# A minibinder against a DUF2867 protein

The starting design is a minibinder of 81 residues that lays three helices against a DUF2867 domain-containing protein from Gammaproteobacteria. Every complex described here is a model, and every binding outcome is predicted from those models rather than measured.

Target sequence: MPVATSVPVDSLLASYQASGAFTDCYTLTVPGAITLPVWIEAFYTSRLFKVERGLIGLLMGMPASDALARQLALGELLHFSAWQVSARRPQEIVLAVGRTRSWLSVQPLPSNPPATRLFFGSAVVPLQPSGKLGVGFQALTGFHRLYSRCLLASAAQRLTAITAG

Starting binder: STREEKIVLMVLAAVLMFALGFPQEILANPGAHSEEERRKARERKPILERAIEAVVRELQRLAVQFAEENGGSGDFEENFL

A model of the two together, with the target as the first chain:
């Protein structure tokens, strides 16, 4: 089960935290040597994200597919659905839409057999709080945390289906 | 099916909030957008807001039901789904 964790100190997400952005970060350790491209593809082709992706496509008309997610993962695209690649390193990527950032990262563990710490996190850049929902905003904080953990878990299950069946 | 309903509602809330960001940006920056874009944003914003309120209300109802069934001390993040 994914757990909340502190933002890794040398990460792209940490730079947002240092600049005063809201951040959160979740992690799960999986067996195997998982590379960043594999993790990106798993996240954006996972069952839960595909529901979100499908609804965005229906409501917003922004194209997305498993083939486009693979191209994003391989570094061949700078845009995916409504998201734009904001930064990429060998083991982490930041995608942006408006004031929000999505962060994915992998950390190999020094273990035998091999294992990898997977990360998913978010940032909200603090320019203005305009556009907040009224009555339901506080309830959405708890649901945001739950949804983020579900997305990570769904992505990790996608890895298992790809590698082990 | 109650777990599936909760998941669908959470995904729908996330997507509706994502969709609401676009008319909000247009109406906050009217000079950067055409009159037709502004007209559509004025029409869409309240529809999206009402849809979000309905989904949030249902999610809140389910959260209260969960708390009642688990004595008010259940671990929401581990057990709601």
């Amino acid at each position: 089960m994914p757990v909340a964790t502190s933002v890794p100190v040398d990460s792209l997400l940490a730079s947002y935290q240092a600049s005063g952005a809201f951040t959160d970060c979740y992690t799960l350790t999986v067996p195997g040597a998982i590379t960043l491209p594999v993790w990106i593809e798993a996240f954006y082709t996972s069952r839960l994200f595909k529901v979100e992706r499908g609804l965005i496509g229906l409501l917003m008309g922004m194209p997305a597919s498993d083939a486009l997610a693979r191209q994003l993962a391989l570094g061949e695209l700078l845009h995916f659905s409504a998201w734009q690649v904001s930064a990429r390193r060998p083991q982490e990527i930041v995608l942006a839409v408006g004031r929000t950032r999505s962060w994915l990262s992998v950390q190999p563990l020094p273990s035998n057999p091999p294992a990898t710490r997977l990360f998913f996190g978010s940032a909200v850049v603090p320019l203005q709080p305009s556009g907040k929902l009224g009555v339901g905003f506080q309830a959405l904080t708890g649901f945001h945390r739950l949804y983020s953990r579900c997305l990570l878990a769904s992505a990790a299950q996608r890895l298992t289906a790809i590698t082990a069946g | 099916s109650t777990r599936e309903e909760k998941i669908v509602l959470m995904v729908l809330a996330a997507v509706l909030m994502f969709a609401l960001g676009f008319p909000q940006e247009i109406l906050a920056n009217p000079g950067a957008h055409s009159e037709e874009e502004r007209r559509k944003a004025r029409e869409r914003k309240p529809i999206l807001e009402r849809a979000i309120e309905a989904v949030v209300r249902e999610l809140q109802r389910l959260a209260v039901q969960f708390a009642e069934e688990n004595g008010g001390s259940g671990d929401f993040e581990e057990n709601f789904l």

Helix 1 supplies most of the interface. Its M10, A14 and M17 cover a hydrophobic patch formed by target L140, F143, L146 and Y147, while V11, V15, F18, A19 and F22 follow the target from V51 to M62. Helix 2 rests on target L140 and F143. Helix 3 meets target F143 and L146 and forms salt bridges with target R145 and R149.

All mutations are in the binder. Each variant is made from, and compared with, the baseline, meaning the best design so far.

## The hydrophobic helical face

Problem: Do L12A and L59I together hurt binding?

Solution: Yes, predicted binding suffers. In the baseline, binder L12 grazes target L55 and binder L59 lies against target F143. The variant cannot be placed reliably, so its contacts offer no explanation.

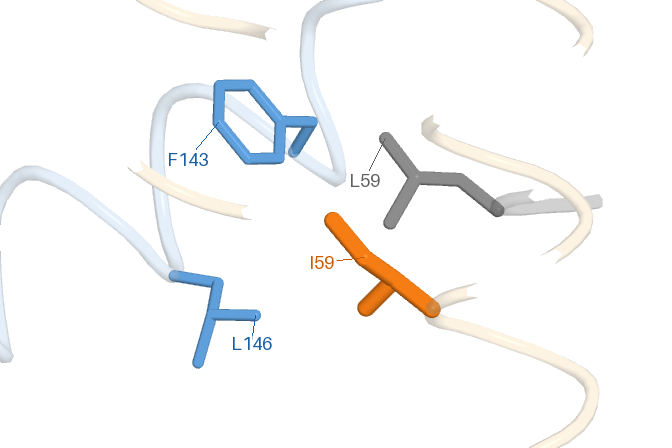
L59I near target F143 and L146, with the old side chain gray, the new one orange and target residues blue. Each close-up shows one of several predicted models, with close polar atoms joined by dashes; the discussion ignores those that don't recur across predictions.

Problem: Should I expect M10L with V15A to leave binding intact, or change it?

Solution: Expect a large change for the worse. Binder M10 normally meets target F143, L146 and Y147, and V15 meets target E52, L55 and I56. Reshaping one and shrinking the other may loosen both patches, but the variant has no dependable pose to confirm this.

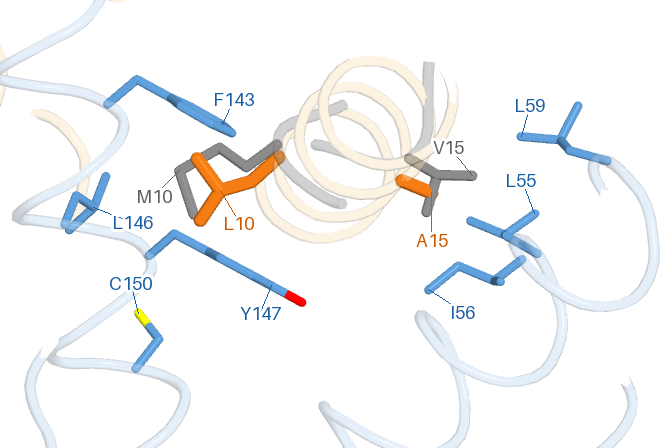
M10L and V15A with target L55, I56, F143, L146 and Y147.

Problem: Does I7L with A63Y tend to improve or spoil binding?

Solution: It improves predicted binding, and both mutations enter the baseline. Binder position 7 trades a light touch on target L48 for one on C150, while Y63 settles against target F143, which alanine hardly reaches. Either change could account for the gain.

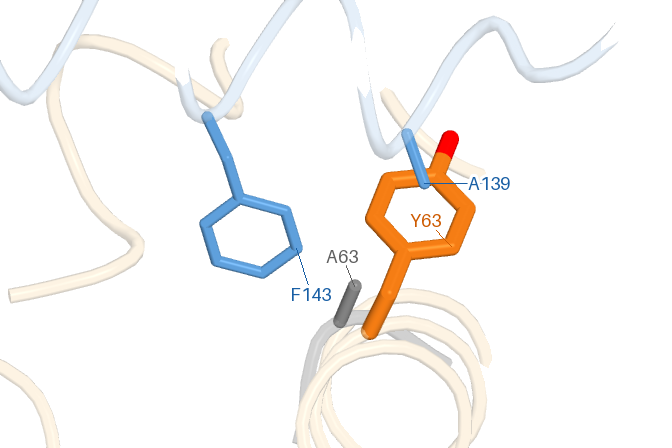
A63Y beside target A139 and F143.

Problem: Before I order L12F with E25S, does the pair hurt binding?

Solution: Yes, modelled binding suffers badly. Binder L12 only brushes target L55, E25 has no lasting partner, and the variant's placement is uncertain. A phenyl ring might crowd this edge, though the contacts do not establish that.

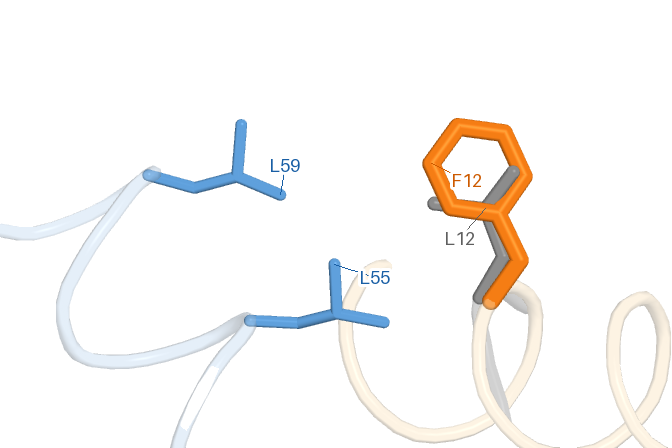
L12F beside target L55 and L59.

Problem: Will Y63L with L81V preserve binding, or change it?

Solution: The prediction changes greatly for the worse. Baseline Y63 rests on target F143 and the terminal L81 on target L146, whereas the variant finds no convincing pose. Shorter side chains may lose reach, but the blame cannot be divided.

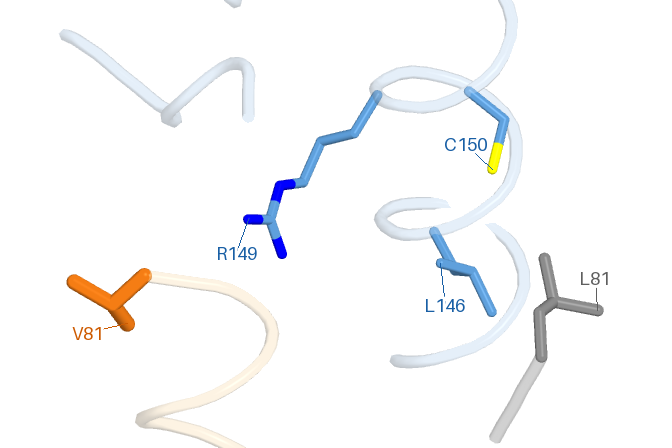
L81V, laid onto the earlier design's pose, with target L146, R149 and C150.

Problem: Is A19K with E25Q likely to improve or spoil binding?

Solution: It is predicted to spoil it severely. Binder A19 just reaches target M60, and E25 holds no steady contact. No reliable arrangement emerges for the variant; one possibility is that a long, charged lysine suits this nonpolar spot poorly.

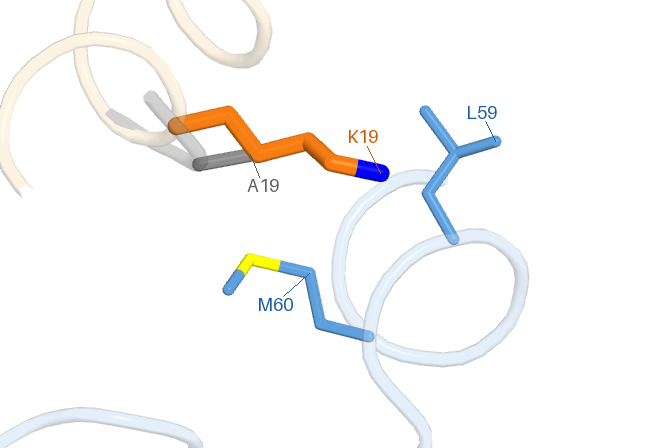
A19K near target L59 and M60.

Problem: Does V11A hurt binding?

Solution: No, it helps in the model and is carried forward. Binder V11 touches target V51, E52, L55 and Y147. Alanine keeps only Y147, but binder L7 now lies against target L48. The smaller side chain probably lets helix 1 seat better, so fewer contacts at one position can accompany a better overall fit.

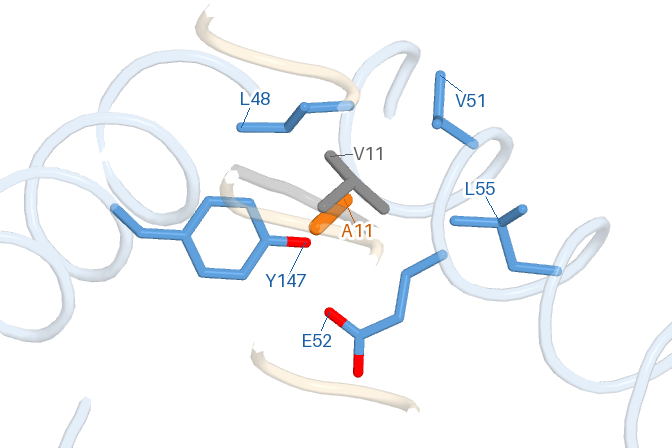
V11A among target L48, V51, E52, L55 and Y147.

## The rim and the aromatic patch

Problem: Should I expect binding to stay intact with F22T and E78Q?

Solution: No, expect it to become much weaker. Binder F22 covers target M60, V97 and G98, and threonine holds none of them. Neutral Q78 gives up the salt bridge to target R149 and touches target M1 instead. The binder also shifts, with A11 leaving target Y147 and F76 leaving target F143 and L146. Lost packing and lost charge may both contribute.

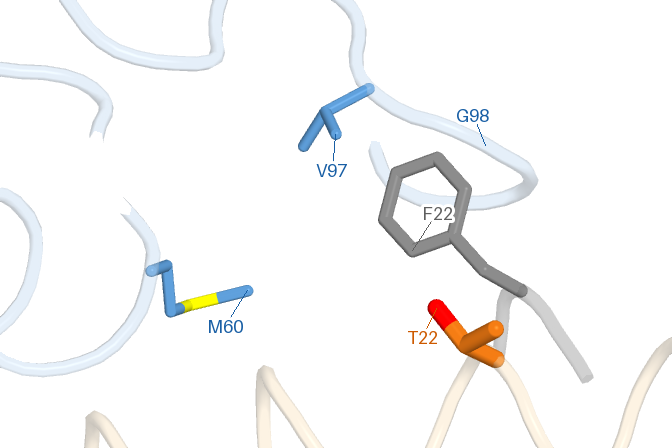
F22T with target M60, V97 and G98.

Problem: Does K6M tend to improve or spoil binding?

Solution: It improves computed binding and joins the baseline. Binder K6 has no stable contact, and methionine only skims target F143. Elsewhere, binder A11, M17 and Q60 gain target E52, L133 and F143 respectively, while binder F76 and F80 lose contacts. An uncharged side chain may be a better neighbor for this hydrophobic patch.

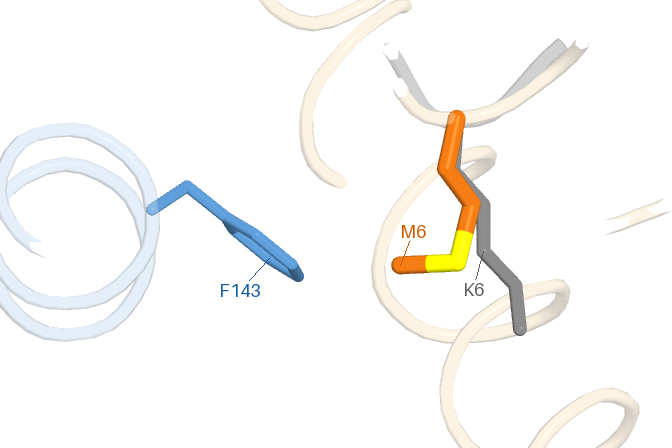
K6M beside target F143.

Problem: Before I order M10W, does it harm binding?

Solution: Yes, predicted binding falls sharply. Methionine fits against target F143, L146 and Y147; tryptophan exchanges L146 for target L140 and H144. Despite some gains nearby, binder A14 loses target Y147, and M17 loses target L133 and L140. The bulky ring seems to disturb the seating of helix 1.

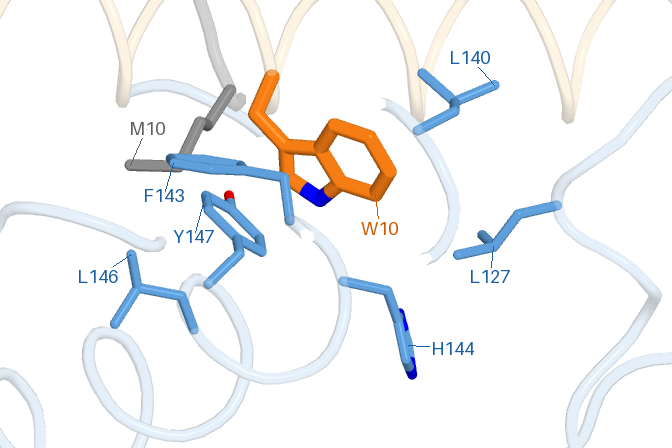
M10W among target L140, F143, H144, L146 and Y147.

Problem: Do A11F and E25F leave binding intact, or change it?

Solution: They make modelled binding far worse. Binder A11 meets target E52 and Y147, whereas F11 meets E52, L55 and I56. Binder A14 loses target Y147 and V15 loses target I56. Position 25 stays peripheral, brushing target L127 but no longer R99. Crowding at position 11 would agree with the benefit of V11A, although E25F may share responsibility.

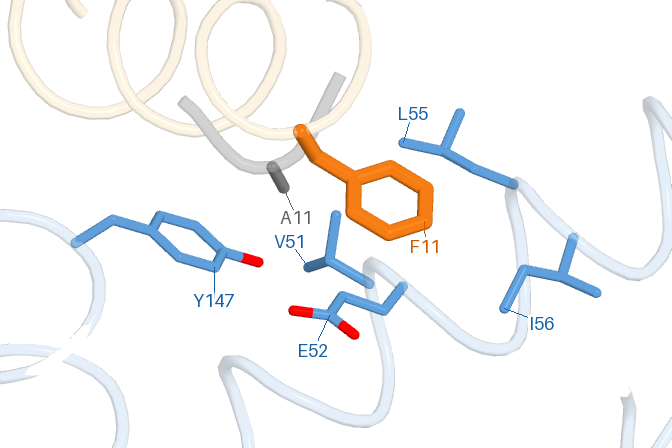
A11F with target V51, E52, L55, I56 and Y147.

Problem: Would the reversal Y63A improve or spoil binding?

Solution: It seems to do neither in the prediction, and the baseline keeps Y63. Alanine also contacts target F143 here, and binder E77 gains target L146. The ring appears dispensable, hinting that I7L matters more in their shared variant, though the surrounding sequence now differs.

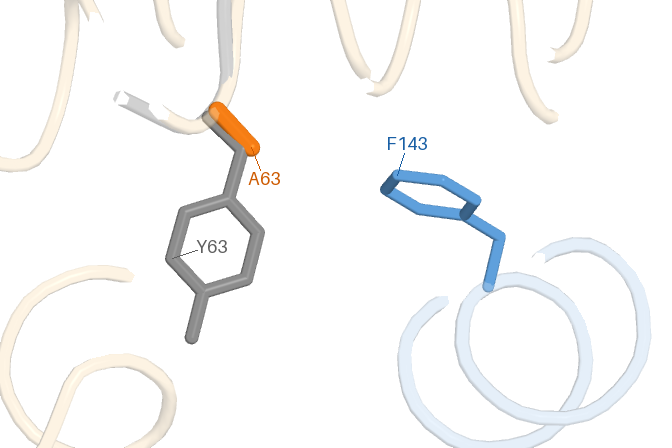
Y63A beside target F143.

## Along helix 1 and the target's loops

Problem: Does M17Q with E25L hurt binding?

Solution: No, it is predicted to help, and both mutations are kept. Binder Q17 retains target L140 but gives up L133. Where E25 only grazes target R99 and L127, leucine nestles against both and G98. Binder V15 also gains target L59 and M60, and F18 gains target E52. Better loop packing is a plausible cause, but neither mutation is tested alone.

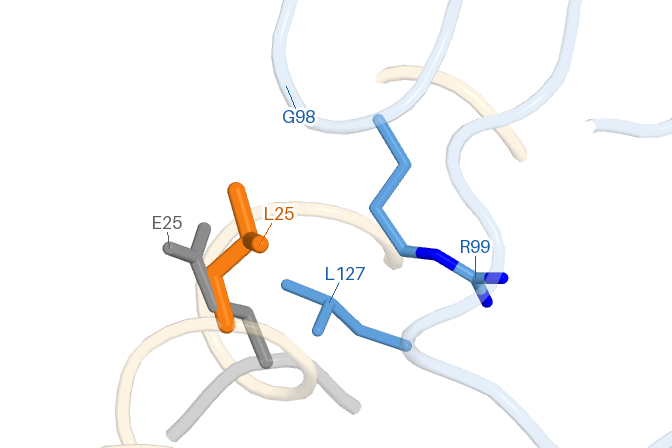
E25L with target G98, R99 and L127.

Problem: Should I expect M10F to preserve binding, or change it?

Solution: Expect a steep decline. Phenylalanine keeps methionine's partners, target F143, L146 and Y147, and adds L48 and C150. However, binder L7 loses target C150, A11 trades target Y147 for V51, and V15 loses target L55. As with tryptophan, a rigid ring appears to make its contacts at its neighbors' expense.

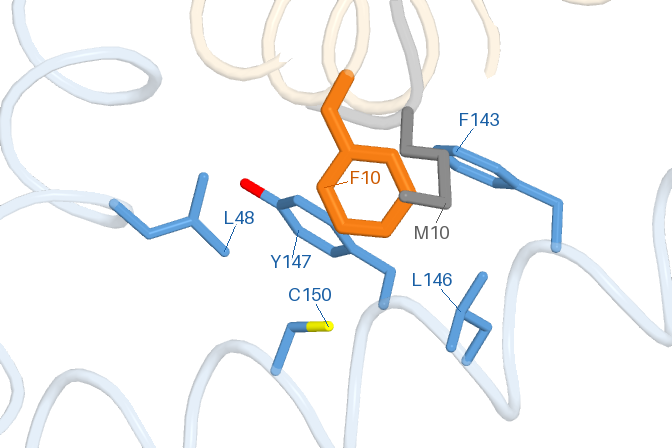
M10F among target L48, F143, L146, Y147 and C150.

Problem: Does F18D with R61E tend to improve or spoil binding?

Solution: Predicted binding stays about the same, so the baseline stands. Binder F18 contacts target E52, I56, W83, V97 and T100. Aspartate keeps V97 and hydrogen-bonds to T100, but sits near the like charge of E52. Binder position 61 has no steady contact either way. The hydrogen bond and some repacking along helix 1 may offset the missing ring.

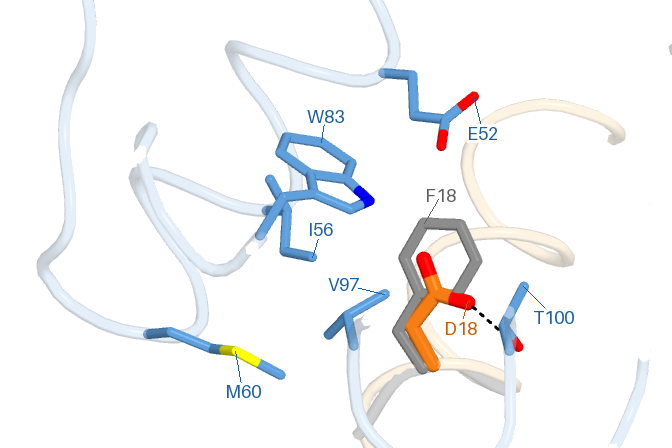
F18D with target E52, I56, W83, V97 and T100.

## The whole interface

The best design carries K6M, I7L, V11A, M17Q, E25L and A63Y. Its predicted binding is far better than the start's, and its interface is modelled with confidence.

Final binder: STREEMLVLMALAAVLQFALGFPQLILANPGAHSEEERRKARERKPILERAIEAVVRELQRLYVQFAEENGGSGDFEENFL

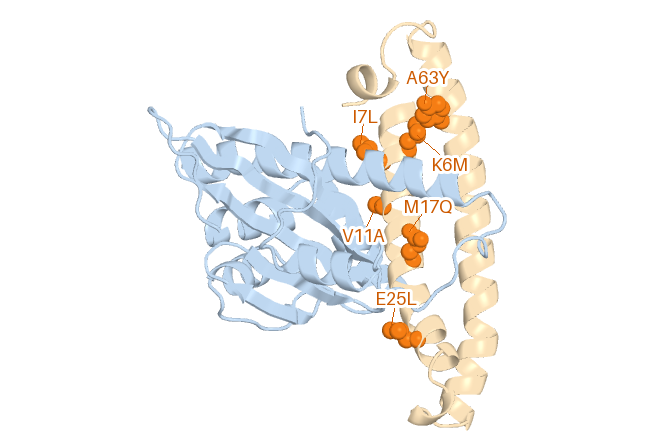
The final complex, with the target pale blue, the binder pale orange and side chains that differ from the start as orange spheres.

The predictions favor a closely seated, largely hydrophobic helix 1. The clearest preferences are flexible methionine at binder position 10, against target F143, L146 and Y147, small alanine at 11, and methionine over lysine at 6. Paired mutations give less certain support to binder L7 near target L48 and C150, V15 near target L55 and I56, F22 on target V97 and G98, and Q17 with L25, the latter against the target's loops.

Helix 2 covers target L140 and F143 without needing a ring at 63. At the binder's end, E77 pairs with target R149, and nonpolar F80 and L81 meet target C150. Binder position 18 tolerates aspartate, at least alongside R61E.

The predictions argue most directly against tryptophan or phenylalanine at binder position 10. More tentatively, they disfavor bulk at 11 or 12, lysine at 19, and shorter side chains at 15, 22 or 81. Overall, they favor side chains that let the whole helix sit well over those that merely touch more of the target.